# Antibody recognition of a Plasmodium Alba-like protein

A surface that sets nonpolar side chains beside an arginine-rich loop asks two things of a binder: it must shield the first from water while offering polar partners to the second. Such is the site considered here, on the DNA/RNA-binding protein Alba-like domain-containing protein of Plasmodium. The binder is an antibody Fv. Every structure and binding outcome below comes from computation, and none from experiment.

Target sequence: MKEPNCYEIVVKTESDNVQKYIAECLERMKIGNVKIVGRQHGIAKAFTLLELLKKEAKKINHSIRYKNLKATGSDRRRALEINIFLSLQN

Starting Fv: VH: QVQLVQSGAEVKKPGSSVKVSCKASGGTFRYYIVSWVRQAPGQGLEYLGEVFPIFDKTNYNKKFKGRVTITADKSTSTAYMELSSLRSEDTAVYYCARLRLSSIYGDYLVLYWGQGTMVTVSS VL: DVVMTQSPLSLPVTLGQPASISCRSSQSLLDDDGNNSLNWFQQRPGQSPRRLIYKASTRASGVPDRFSGSGSGTDFTLKISRVEAEDVGVYYCMQSLYYENTFGQGTKLEIK

Co-folded model of the target and the binder:
Amino acid sequence: MKEPNCYEIVVKTESDNVQKYIAECLERMKIGNVKIVGRQHGIAKAFTLLELLKKEAKKINHSIRYKNLKATGSDRRRALEINIFLSLQN
Amino acid sequence: QVQLVQSGAEVKKPGSSVKVSCKASGGTFRYYIVSWVRQAPGQGLEYLGEVFPIFDKTNYNKKFKGRVTITADKSTSTAYMELSSLRSEDTAVYYCARLRLSSIYGDYLVLYWGQGTMVTVSS
Amino acid sequence: DVVMTQSPLSLPVTLGQPASISCRSSQSLLDDDGNNSLNWFQQRPGQSPRRLIYKASTRASGVPDRFSGSGSGTDFTLKISRVEAEDVGVYYCMQSLYYENTFGQGTKLEIK
């Protein structure tokens, strides 16, 4: 498994505006790989951000993975994290 | 707007299986979890399990212990629930439900339900 | 399993009067973001359930402001400030913090 060194952008649903993430993603992709992290209620916003980035920049590679974040102990807490890995083509 | 349309009512014998379909329209199917819930006549709601189509990731209520299989076909935007080894207590209306995760405008979850599928298990 | 307990199970109410439904969870429903993963659904006779409240206190789109939710952790309340004839039905709380989502038993609201 590869966990490349990526600039992480954590997307939250609270007061954050998706537009601020778009600019940050585009700037950081110029100098390295970017990872969008969406957790729980931020997951939908993370997918929205990906779709908007695909519209703003034509040469983006992406891959999407998930991680199940367990609570302490053996409970079956729903703690899903989505990781979207972005890079520029070429 | 999201719409969930389920397959029609079924009458089954004990020991057989049933497979109920749930076709989604509107929105991007693969980004949303599809959950399955049932309701026996005169009873409350009971969670069966779910699938997250983009990852084909499933979770099941352990009460059903391998009798439930939930799948998604992204090409047809359709989720399926199969319940095997049917018993008379499995007689219920089976619902699919989809979490519509919107929005940068403050509405985090809107749950849409299918119309329900009556499954009757009788000898 | 997270047990969700509603009270009362039957709630006869006079038109125009308030109604209050309690829901208790056997485990805390606070998620990592500090939100309560507690939902309220209304099921009118012969219909599929519809969501009223999510995150314990946030009304879903199209839900009248006479419906309000409150509570945190393990104890939650749904209130209807002025019951109308269209409010007849069964009300369910549901926790969505854990993968095995669980529902309360339901509260049947009737006009007396």
């Amino acid at each position: 498994m590869k966990e490349p060194n990526c600039y992480e952008i954590v997307v939250k649903t609270e007061s954050d505006n998706v537009q601020k993430y778009i600019a940050e993603c585009l700037e950081r992709m110029k100098i390295g790989n970017v990872k969008i992290v969406g957790r729980q209620h931020g997951i939908a916003k993370a997918f929205t951000l990906l779709e908007l980035l695909k519209k703003e920049a034509k040469k983006i590679n992406h891959s999407i993975r998930y991680k199940n974040l367990k609570a302490t102990g053996s409970d079956r807490r729903r703690a899903l994290e989505i990781n979207i890995f972005l890079s520029l083509q070429n | 707007q999201v719409q969930l349309v389920q397959s029609g009512a079924e009458v089954k014998k004990p020991g057989s299986s049933v497979k109920v379909s749930c076709k989604a329209s509107g929105g991007t199917f693969r980004y949303y979890i599809v959950s399955w819930v049932r309701q026996a006549p005169g009873q409350g709601l009971e969670y069966l399990g779910e699938v997250f189509p983009i990852f084909d990731k499933t979770n099941y209520n352990k009460k059903f212990k391998g009798r439930v299989t939930i799948t998604a076909d992204k090409s047809t935007s359709t989720a399926y629930m199969e319940l095997s080894s049917l018993r008379s207590e499995d007689t219920a209306v089976y619902y699919c439900a989809r979490l519509r995760l919107s929005s940068i405008y403050g509405d985090y979850l809107v749950l849409y339900w299918g119309q329900g599928t009556m499954v009757t298990v009788s000898s | 399993d997270v047990v969700m307990t509603q009270s009362p199970l039957s709630l006869p109410v006079t038109l125009g009067q308030p109604a209050s439904i309690s829901c208790r969870s056997s485990q805390s429903l606070l998620d990592d973001d500090g939100n309560n993963s507690l939902n309220w659904f209304q099921q009118r006779p012969g219909q599929s359930p519809r969501r009223l409240i999510y995150k314990a206190s946030t009304r879903a789109s199209g839900v009248p402001d006479r419906f309000s939710g409150s509570g945190s952790g393990t104890d939650f309340t749904l209130k209807i400030s002025r019951v109308e004839a269209e409010d007849v039905g069964v009300y369910y709380c549901m926790q969505s913090l854990y993968y095995e989502n669980t529902f309360g038993q339901g509260t049947k609201l009737e006009i007396k």

Antibody residues are labelled HC (heavy chain) or LC (light chain) and numbered sequentially along each chain. Residues without a chain label belong to the target.

In the starting model, HC Y31, HC F52 and HC I54 gather around F47 on a target helix, while HC F55 lies against the strands. The third LC loop runs along target residues D75 to R78, and three antibody carboxylates pair with the arginines there. Each mutant is made from, and compared with, the reference: the best design so far, initially the starting Fv.

## 1. HC I to M at position 54 and LC Y to D at position 99

This mutant is predicted to bind far worse. In the reference, HC I54 rests on F47, while LC Y99 hydrogen-bonds to N68 and the R76 backbone and lies against R77 and R78. The mutant has no reliable pose. Aspartate might suit arginines in charge, but it gives up the ring's broad surface, and methionine is more flexible than isoleucine. Either change could be responsible.

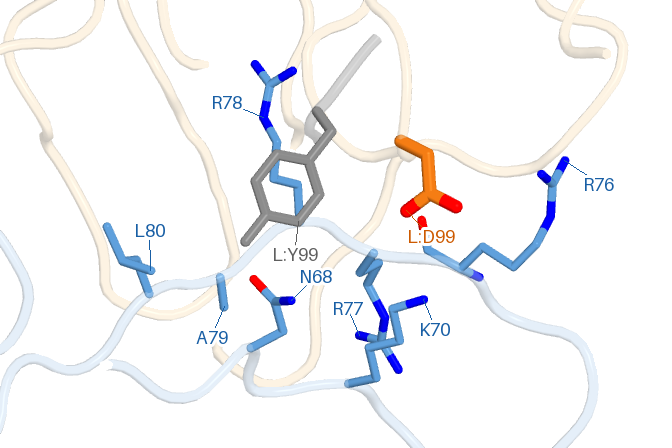
LC Y to D at position 99 near N68 and R76 to R78, with the old side chain gray, the new one orange and target residues blue. The close-ups each come from a single predicted structure, whose polar contacts are dashed; a bond that most other predictions lack is treated as absent in the text.

## 2. HC F to L at position 55 and HC Y to T at position 108

Predicted affinity decreases sharply. HC F55 normally spans I64, R65, Y66 and I82, whereas HC Y108 has no persistent target contact. The model cannot place the mutant with confidence. Loss of the ring on the strands is the more obvious suspect, although this pair cannot separate the two effects.

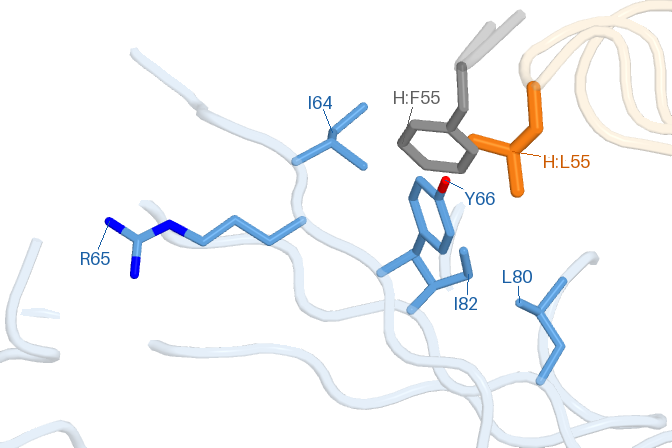
HC F to L at position 55, with target I64, R65, Y66, L80 and I82.

## 3. HC F to M at position 55 and LC D to I at position 32

By the model, this mutant is much less likely to bind. A flexible thioether replaces the ring on the strands, and isoleucine cannot form the salt bridge that LC D32 makes with R77. No dependable pose emerges to show which loss matters more.

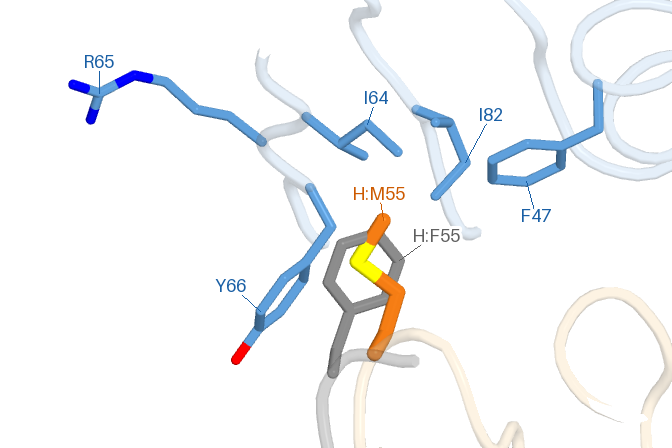
HC F to M at position 55, with target F47, I64, R65, Y66 and I82.

## 4. HC Y to D at position 31 and HC I to F at position 104

Together these substitutions are predicted to be very harmful. HC Y31 lies against F47 and E51 and hydrogen-bonds to the latter, while HC I104 touches V18. Aspartate may be repelled by E51, and phenylalanine may be too bulky for its place, but the mutant's geometry is too uncertain to confirm either idea.

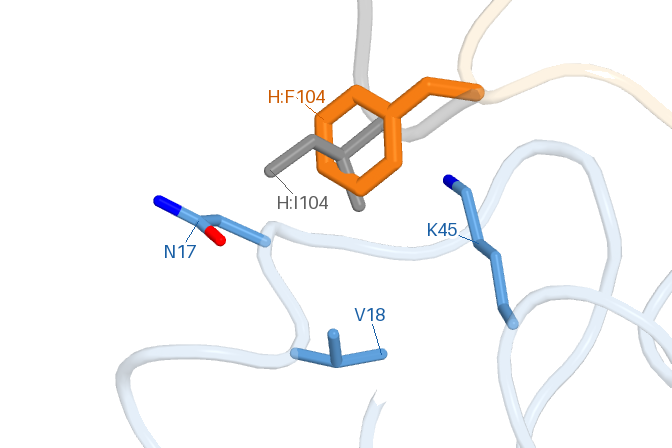
HC I to F at position 104, with target N17, V18 and K45.

## 5. HC L to Y at position 101

This single substitution greatly decreases predicted affinity. HC L101 meets A44 on the target helix, and with tyrosine the model finds no convincing complex. Alanine lets a partner come close to the helix backbone, so there may be too little room for a long, rigid phenol.

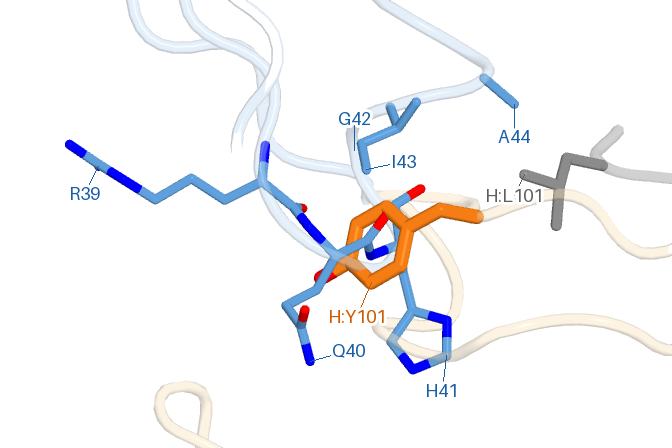
HC L to Y at position 101, overlaid on the reference pose beside target R39 to A44.

## 6. HC F to Y at position 55 and LC D to S at position 31

The mutant is predicted to bind much worse. LC D31 only grazes Q40 and H41, whereas HC F55 is well engaged with the strands. An added hydroxyl near I64 and I82 could be costly to bury, though with two changes and no trustworthy pose this remains conjecture.

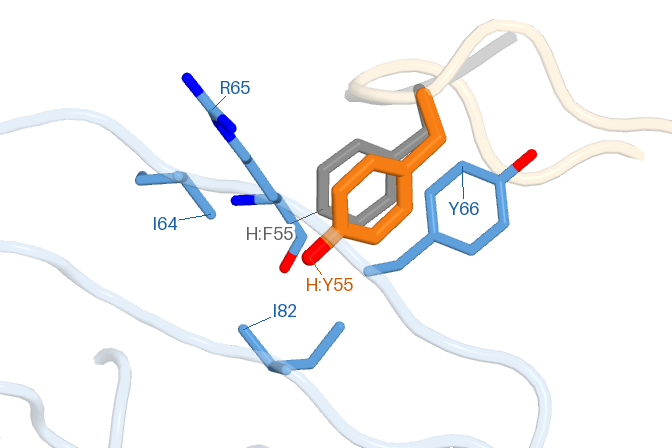
HC F to Y at position 55, overlaid on the reference pose with target I64, R65, Y66 and I82.

## 7. HC F to L at position 55

On its own, leucine is predicted to be very harmful. The reference's contacts with I64, R65, Y66 and I82 give way to an unresolved interface. Leucine is also nonpolar, which suggests that the size and flatness of phenylalanine matter. This substitution would suffice to explain mutant 2.

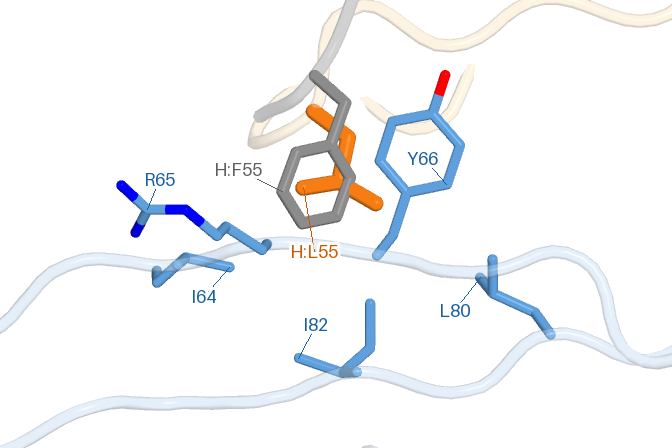
HC F to L at position 55, facing target I64 to Y66, L80 and I82.

## 8. HC F to L at position 55 and LC Y to E at position 98

Predicted affinity again falls steeply. LC Y98 lies along D75, R76 and R77, where glutamate would meet one like charge and two opposite ones. It does not rescue the leucine mutant, which still lacks a credible pose, and its own effect cannot be read.

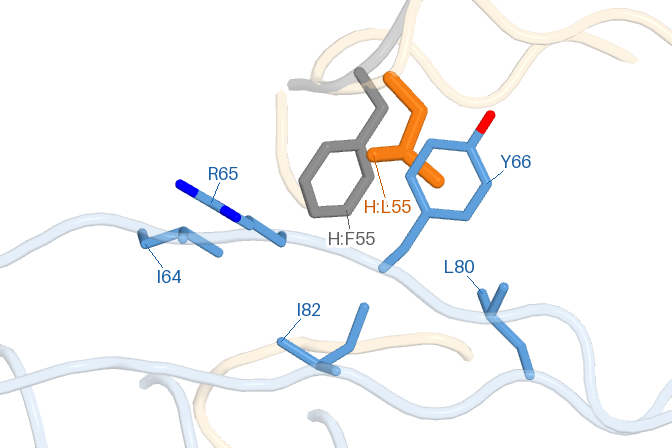
HC F to L at position 55, superimposed on the reference pose with target I64 to Y66, L80 and I82.

## 9. LC Y to I at position 99

This substitution is predicted to be harmless, leaving binding about the same. Isoleucine loses the hydrogen bond to N68 but retains the backbone bond to R76, lies against R76 and R78, and adds a backbone hydrogen bond to R78. The antibody shifts: LC D32 gains a salt bridge to K70, while HC K57 leaves L80 and HC L101 leaves A44. Gains and losses appear to cancel, and the starting Fv remains the reference.

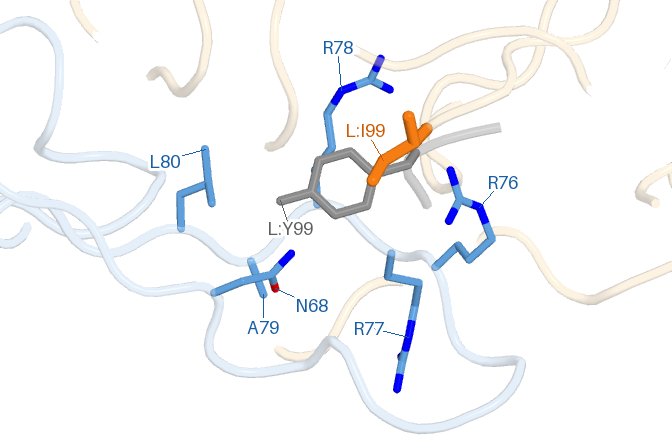
LC Y to I at position 99, with target N68 and R76 to L80.

## 10. HC I to E at position 33

The model makes this mutant far less likely to bind. HC I33 only brushes R78, so its direct contacts explain little, and the mutant cannot be placed reliably. Because R78 already pairs with HC E50, a second carboxylate may bring repulsion and a desolvation cost with little in return.

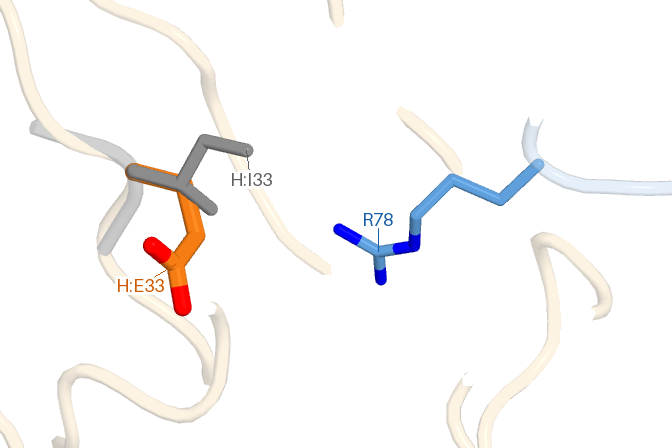
HC I to E at position 33, overlaid on the reference pose beside target R78.

## 11. HC Y to F at position 31 and HC Y to T at position 108

This pair is predicted to bind far worse. Phenylalanine keeps a ring for F47 but lacks the hydroxyl to offer E51. HC Y108, though it has no lasting target contact, could help shape its own loop. With no settled pose, neither substitution can be singled out.

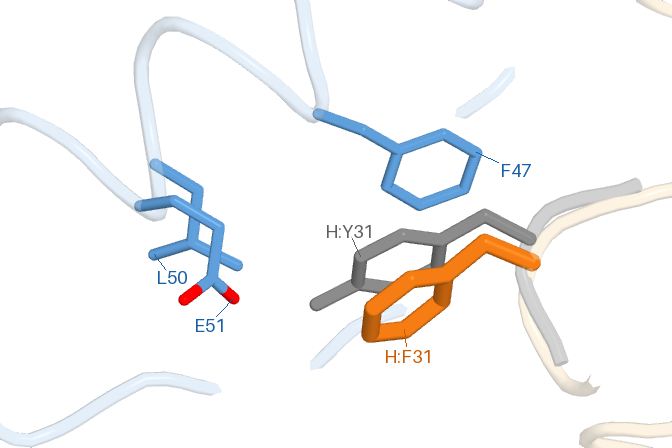
HC Y to F at position 31, overlaid on the reference pose with target F47, L50 and E51.

## 12. HC F to M at position 55

Methionine alone causes a large decrease in predicted affinity. No well-defined complex replaces the one in which phenylalanine covers the strands. As with leucine, nonpolar character without a ring seems insufficient, and mutant 3 can be explained without its LC change.

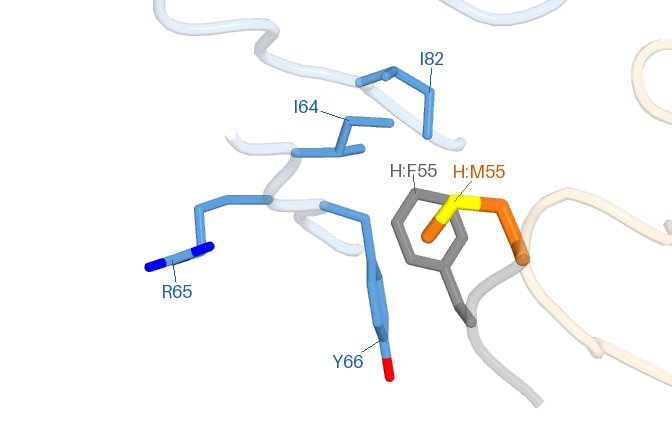
HC F to M at position 55, with target I64, R65, Y66 and I82.

## 13. HC Y to W at position 31

Tryptophan is predicted to be strongly harmful. HC Y31 combines packing against F47 with a hydrogen bond to E51, and the mutant yields no secure arrangement. Indole is aromatic and can donate a hydrogen bond, but its greater width and differently placed donor probably keep it from serving both partners.

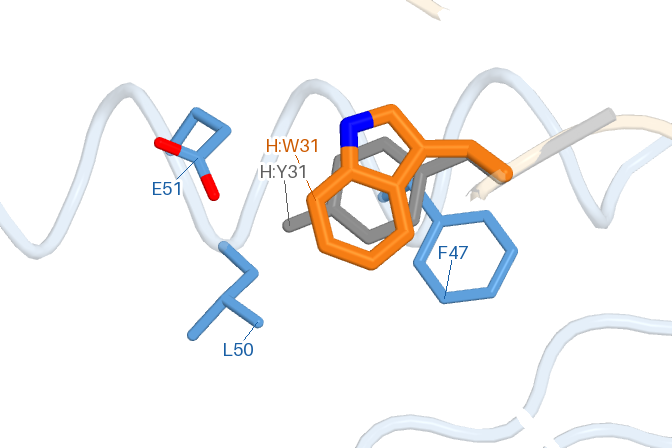
HC Y to W at position 31, superimposed on the reference pose with target F47, L50 and E51.

## 14. LC L to G at position 97

This mutant is predicted to bind better and becomes the reference. Glycine gives up leucine's contact with R77 but keeps the backbone-to-backbone hydrogen bond with R78. Elsewhere HC L101 gains T48, while LC D32 loses its salt bridge to R77, LC Y98 leaves R76 and HC K57 leaves L80.

These contacts do not readily explain the gain. Glycine allows backbone angles that other residues resist, so it may let the two loops pair with less strain or crowding.

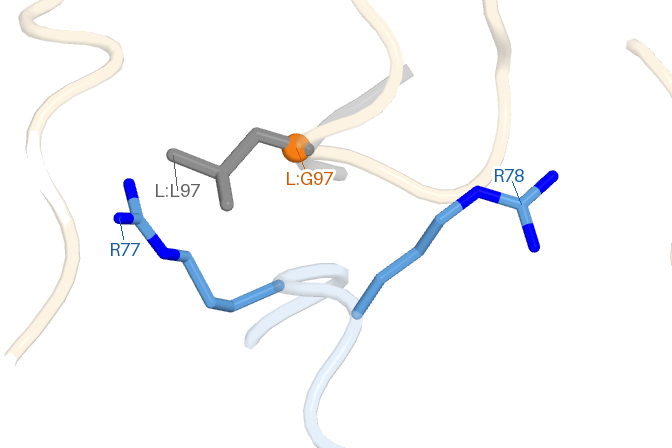
LC L to G at position 97, with target R77 and R78.

## 15. LC Y to F at position 99

Predicted affinity decreases relative to the new reference. Phenylalanine retains the R76 backbone bond and the contact with R78, but loses the hydrogen bond to N68 and the packing against R76 and R77. The hydroxyl may hold the ring in place. It is not indispensable, since isoleucine is tolerated in mutant 9, perhaps because the shifted pose there supplies other interactions.

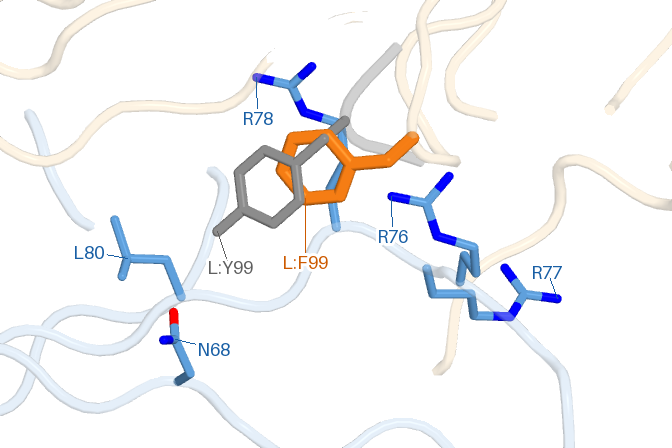
LC Y to F at position 99, with target N68, R76 to R78 and L80.

## 16. LC G to E at position 97 and LC Y to W at position 98

By the model, this mutant is less likely to bind. LC E97 loses glycine's backbone bond to R78 and scarcely reaches R77, despite their opposite charges. LC W98 lies against D75 and R76, whereas the reference tyrosine contacts and hydrogen-bonds to R77. The antibody moves, separating HC L101 from T48, LC K55 from H41 and LC E100 from R76. Either substitution could have disturbed the pairing of the loops.

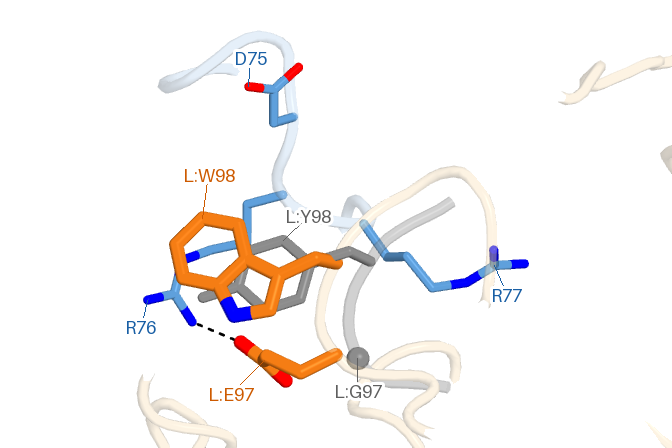
LC G to E at position 97 and LC Y to W at position 98 near target D75 to R77, with the reference overlaid on the mutant's pose.

## 17. HC I to P at position 104 and LC S to Y at position 96

Predicted affinity increases greatly, and both substitutions join LC G97 in the reference. LC S96 only skims R78, whereas LC Y96 rests against H41 and hydrogen-bonds to it. HC I104, which by now contacts L52, becomes a proline that just grazes T48. HC D107 gains contact with S15 and LC Y54 a hydrogen bond to E14, although HC L101 leaves T48 and LC E100 loses its salt bridge to R76.

Tyrosine offers histidine both a ring and a polar partner, while proline may restrain the third HC loop in a useful shape. Neither is tested alone, so the credit belongs to the pair.

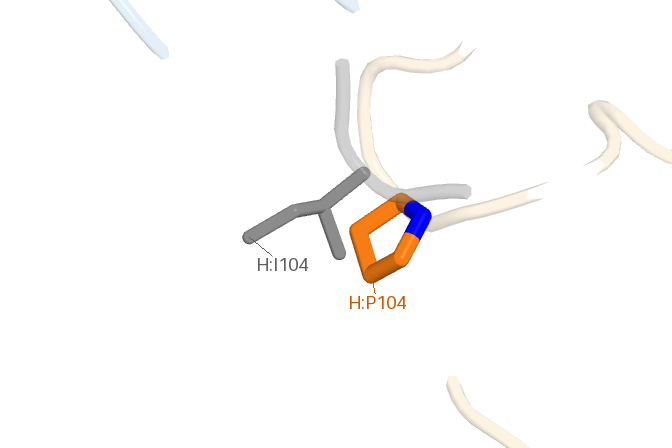
HC I to P at position 104, with the earlier binder overlaid on the mutant's pose and no target residue near enough to draw.

## 18. HC F to M at position 55

In this background too, methionine is predicted to bind far worse. The reference still sets HC F55 against I64, R65, Y66 and I82, and the mutant again has no reliable placement. The contacts gained elsewhere apparently cannot make up for the ring, so phenylalanine stays.

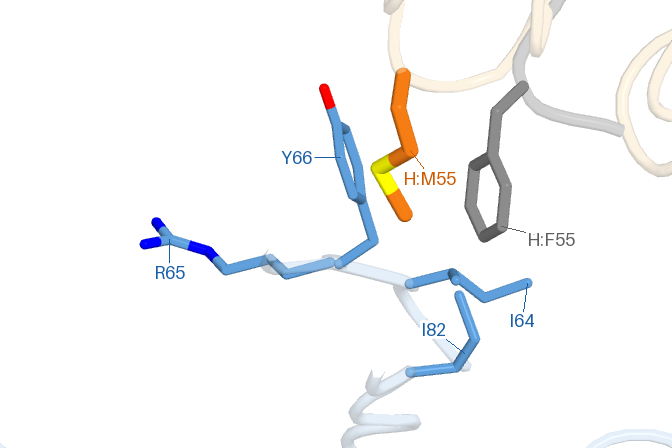
HC F to M at position 55, beside target I64 to Y66 and I82.

## The resulting Fv

The best design is mutant 17, which is predicted to bind far better than the start and has a confidently modelled interface. It carries HC I to P at position 104, LC S to Y at position 96 and LC L to G at position 97.

Final Fv: VH: QVQLVQSGAEVKKPGSSVKVSCKASGGTFRYYIVSWVRQAPGQGLEYLGEVFPIFDKTNYNKKFKGRVTITADKSTSTAYMELSSLRSEDTAVYYCARLRLSSPYGDYLVLYWGQGTMVTVSS VL: DVVMTQSPLSLPVTLGQPASISCRSSQSLLDDDGNNSLNWFQQRPGQSPRRLIYKASTRASGVPDRFSGSGSGTDFTLKISRVEAEDVGVYYCMQYGYYENTFGQGTKLEIK

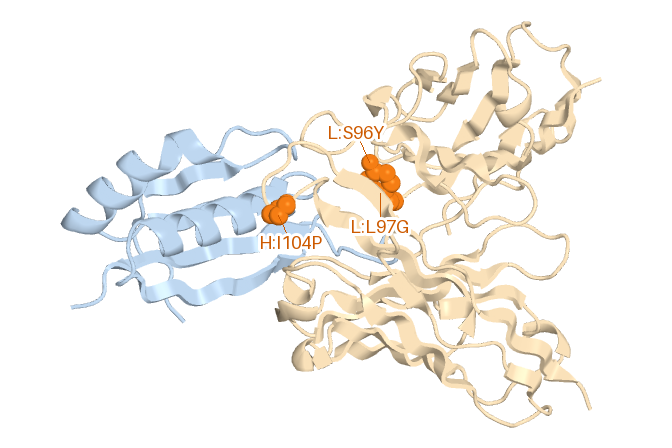
The final complex, with the target pale blue, the antibody pale orange and side chains that differ from the start as orange spheres.

## What this target wants from a binder

On the strands and helix, the predictions favor closely fitted side chains: phenylalanine at HC 55 against I64 to Y66 and I82, tyrosine at HC 31 for F47 and E51, and a compact nonpolar residue such as leucine at HC 101 beside A44. HC F52 and HC I54 complete the cover of F47, though neither is varied alone.

At the arginine loop, they favor backbone pairing, with glycine at LC 97 and tyrosine at LC 99, where isoleucine is also tolerated in the starting background. LC Y98 engages R77, and HC E50 supplies the countercharge for R78. Tyrosine at LC 96 together with proline at HC 104 is favored as well, extending contact around H41, E14 and S15.

The predictions argue against leucine or methionine at HC 55, tryptophan at HC 31, tyrosine at HC 101 and phenylalanine at LC 99. Every mutant that adds a carboxylate near the arginines is also predicted to bind worse, although only glutamate at HC 33 is tested alone. At this site, modelled binding appears to gain more from shape and well-placed hydrogen bonds than from added charge.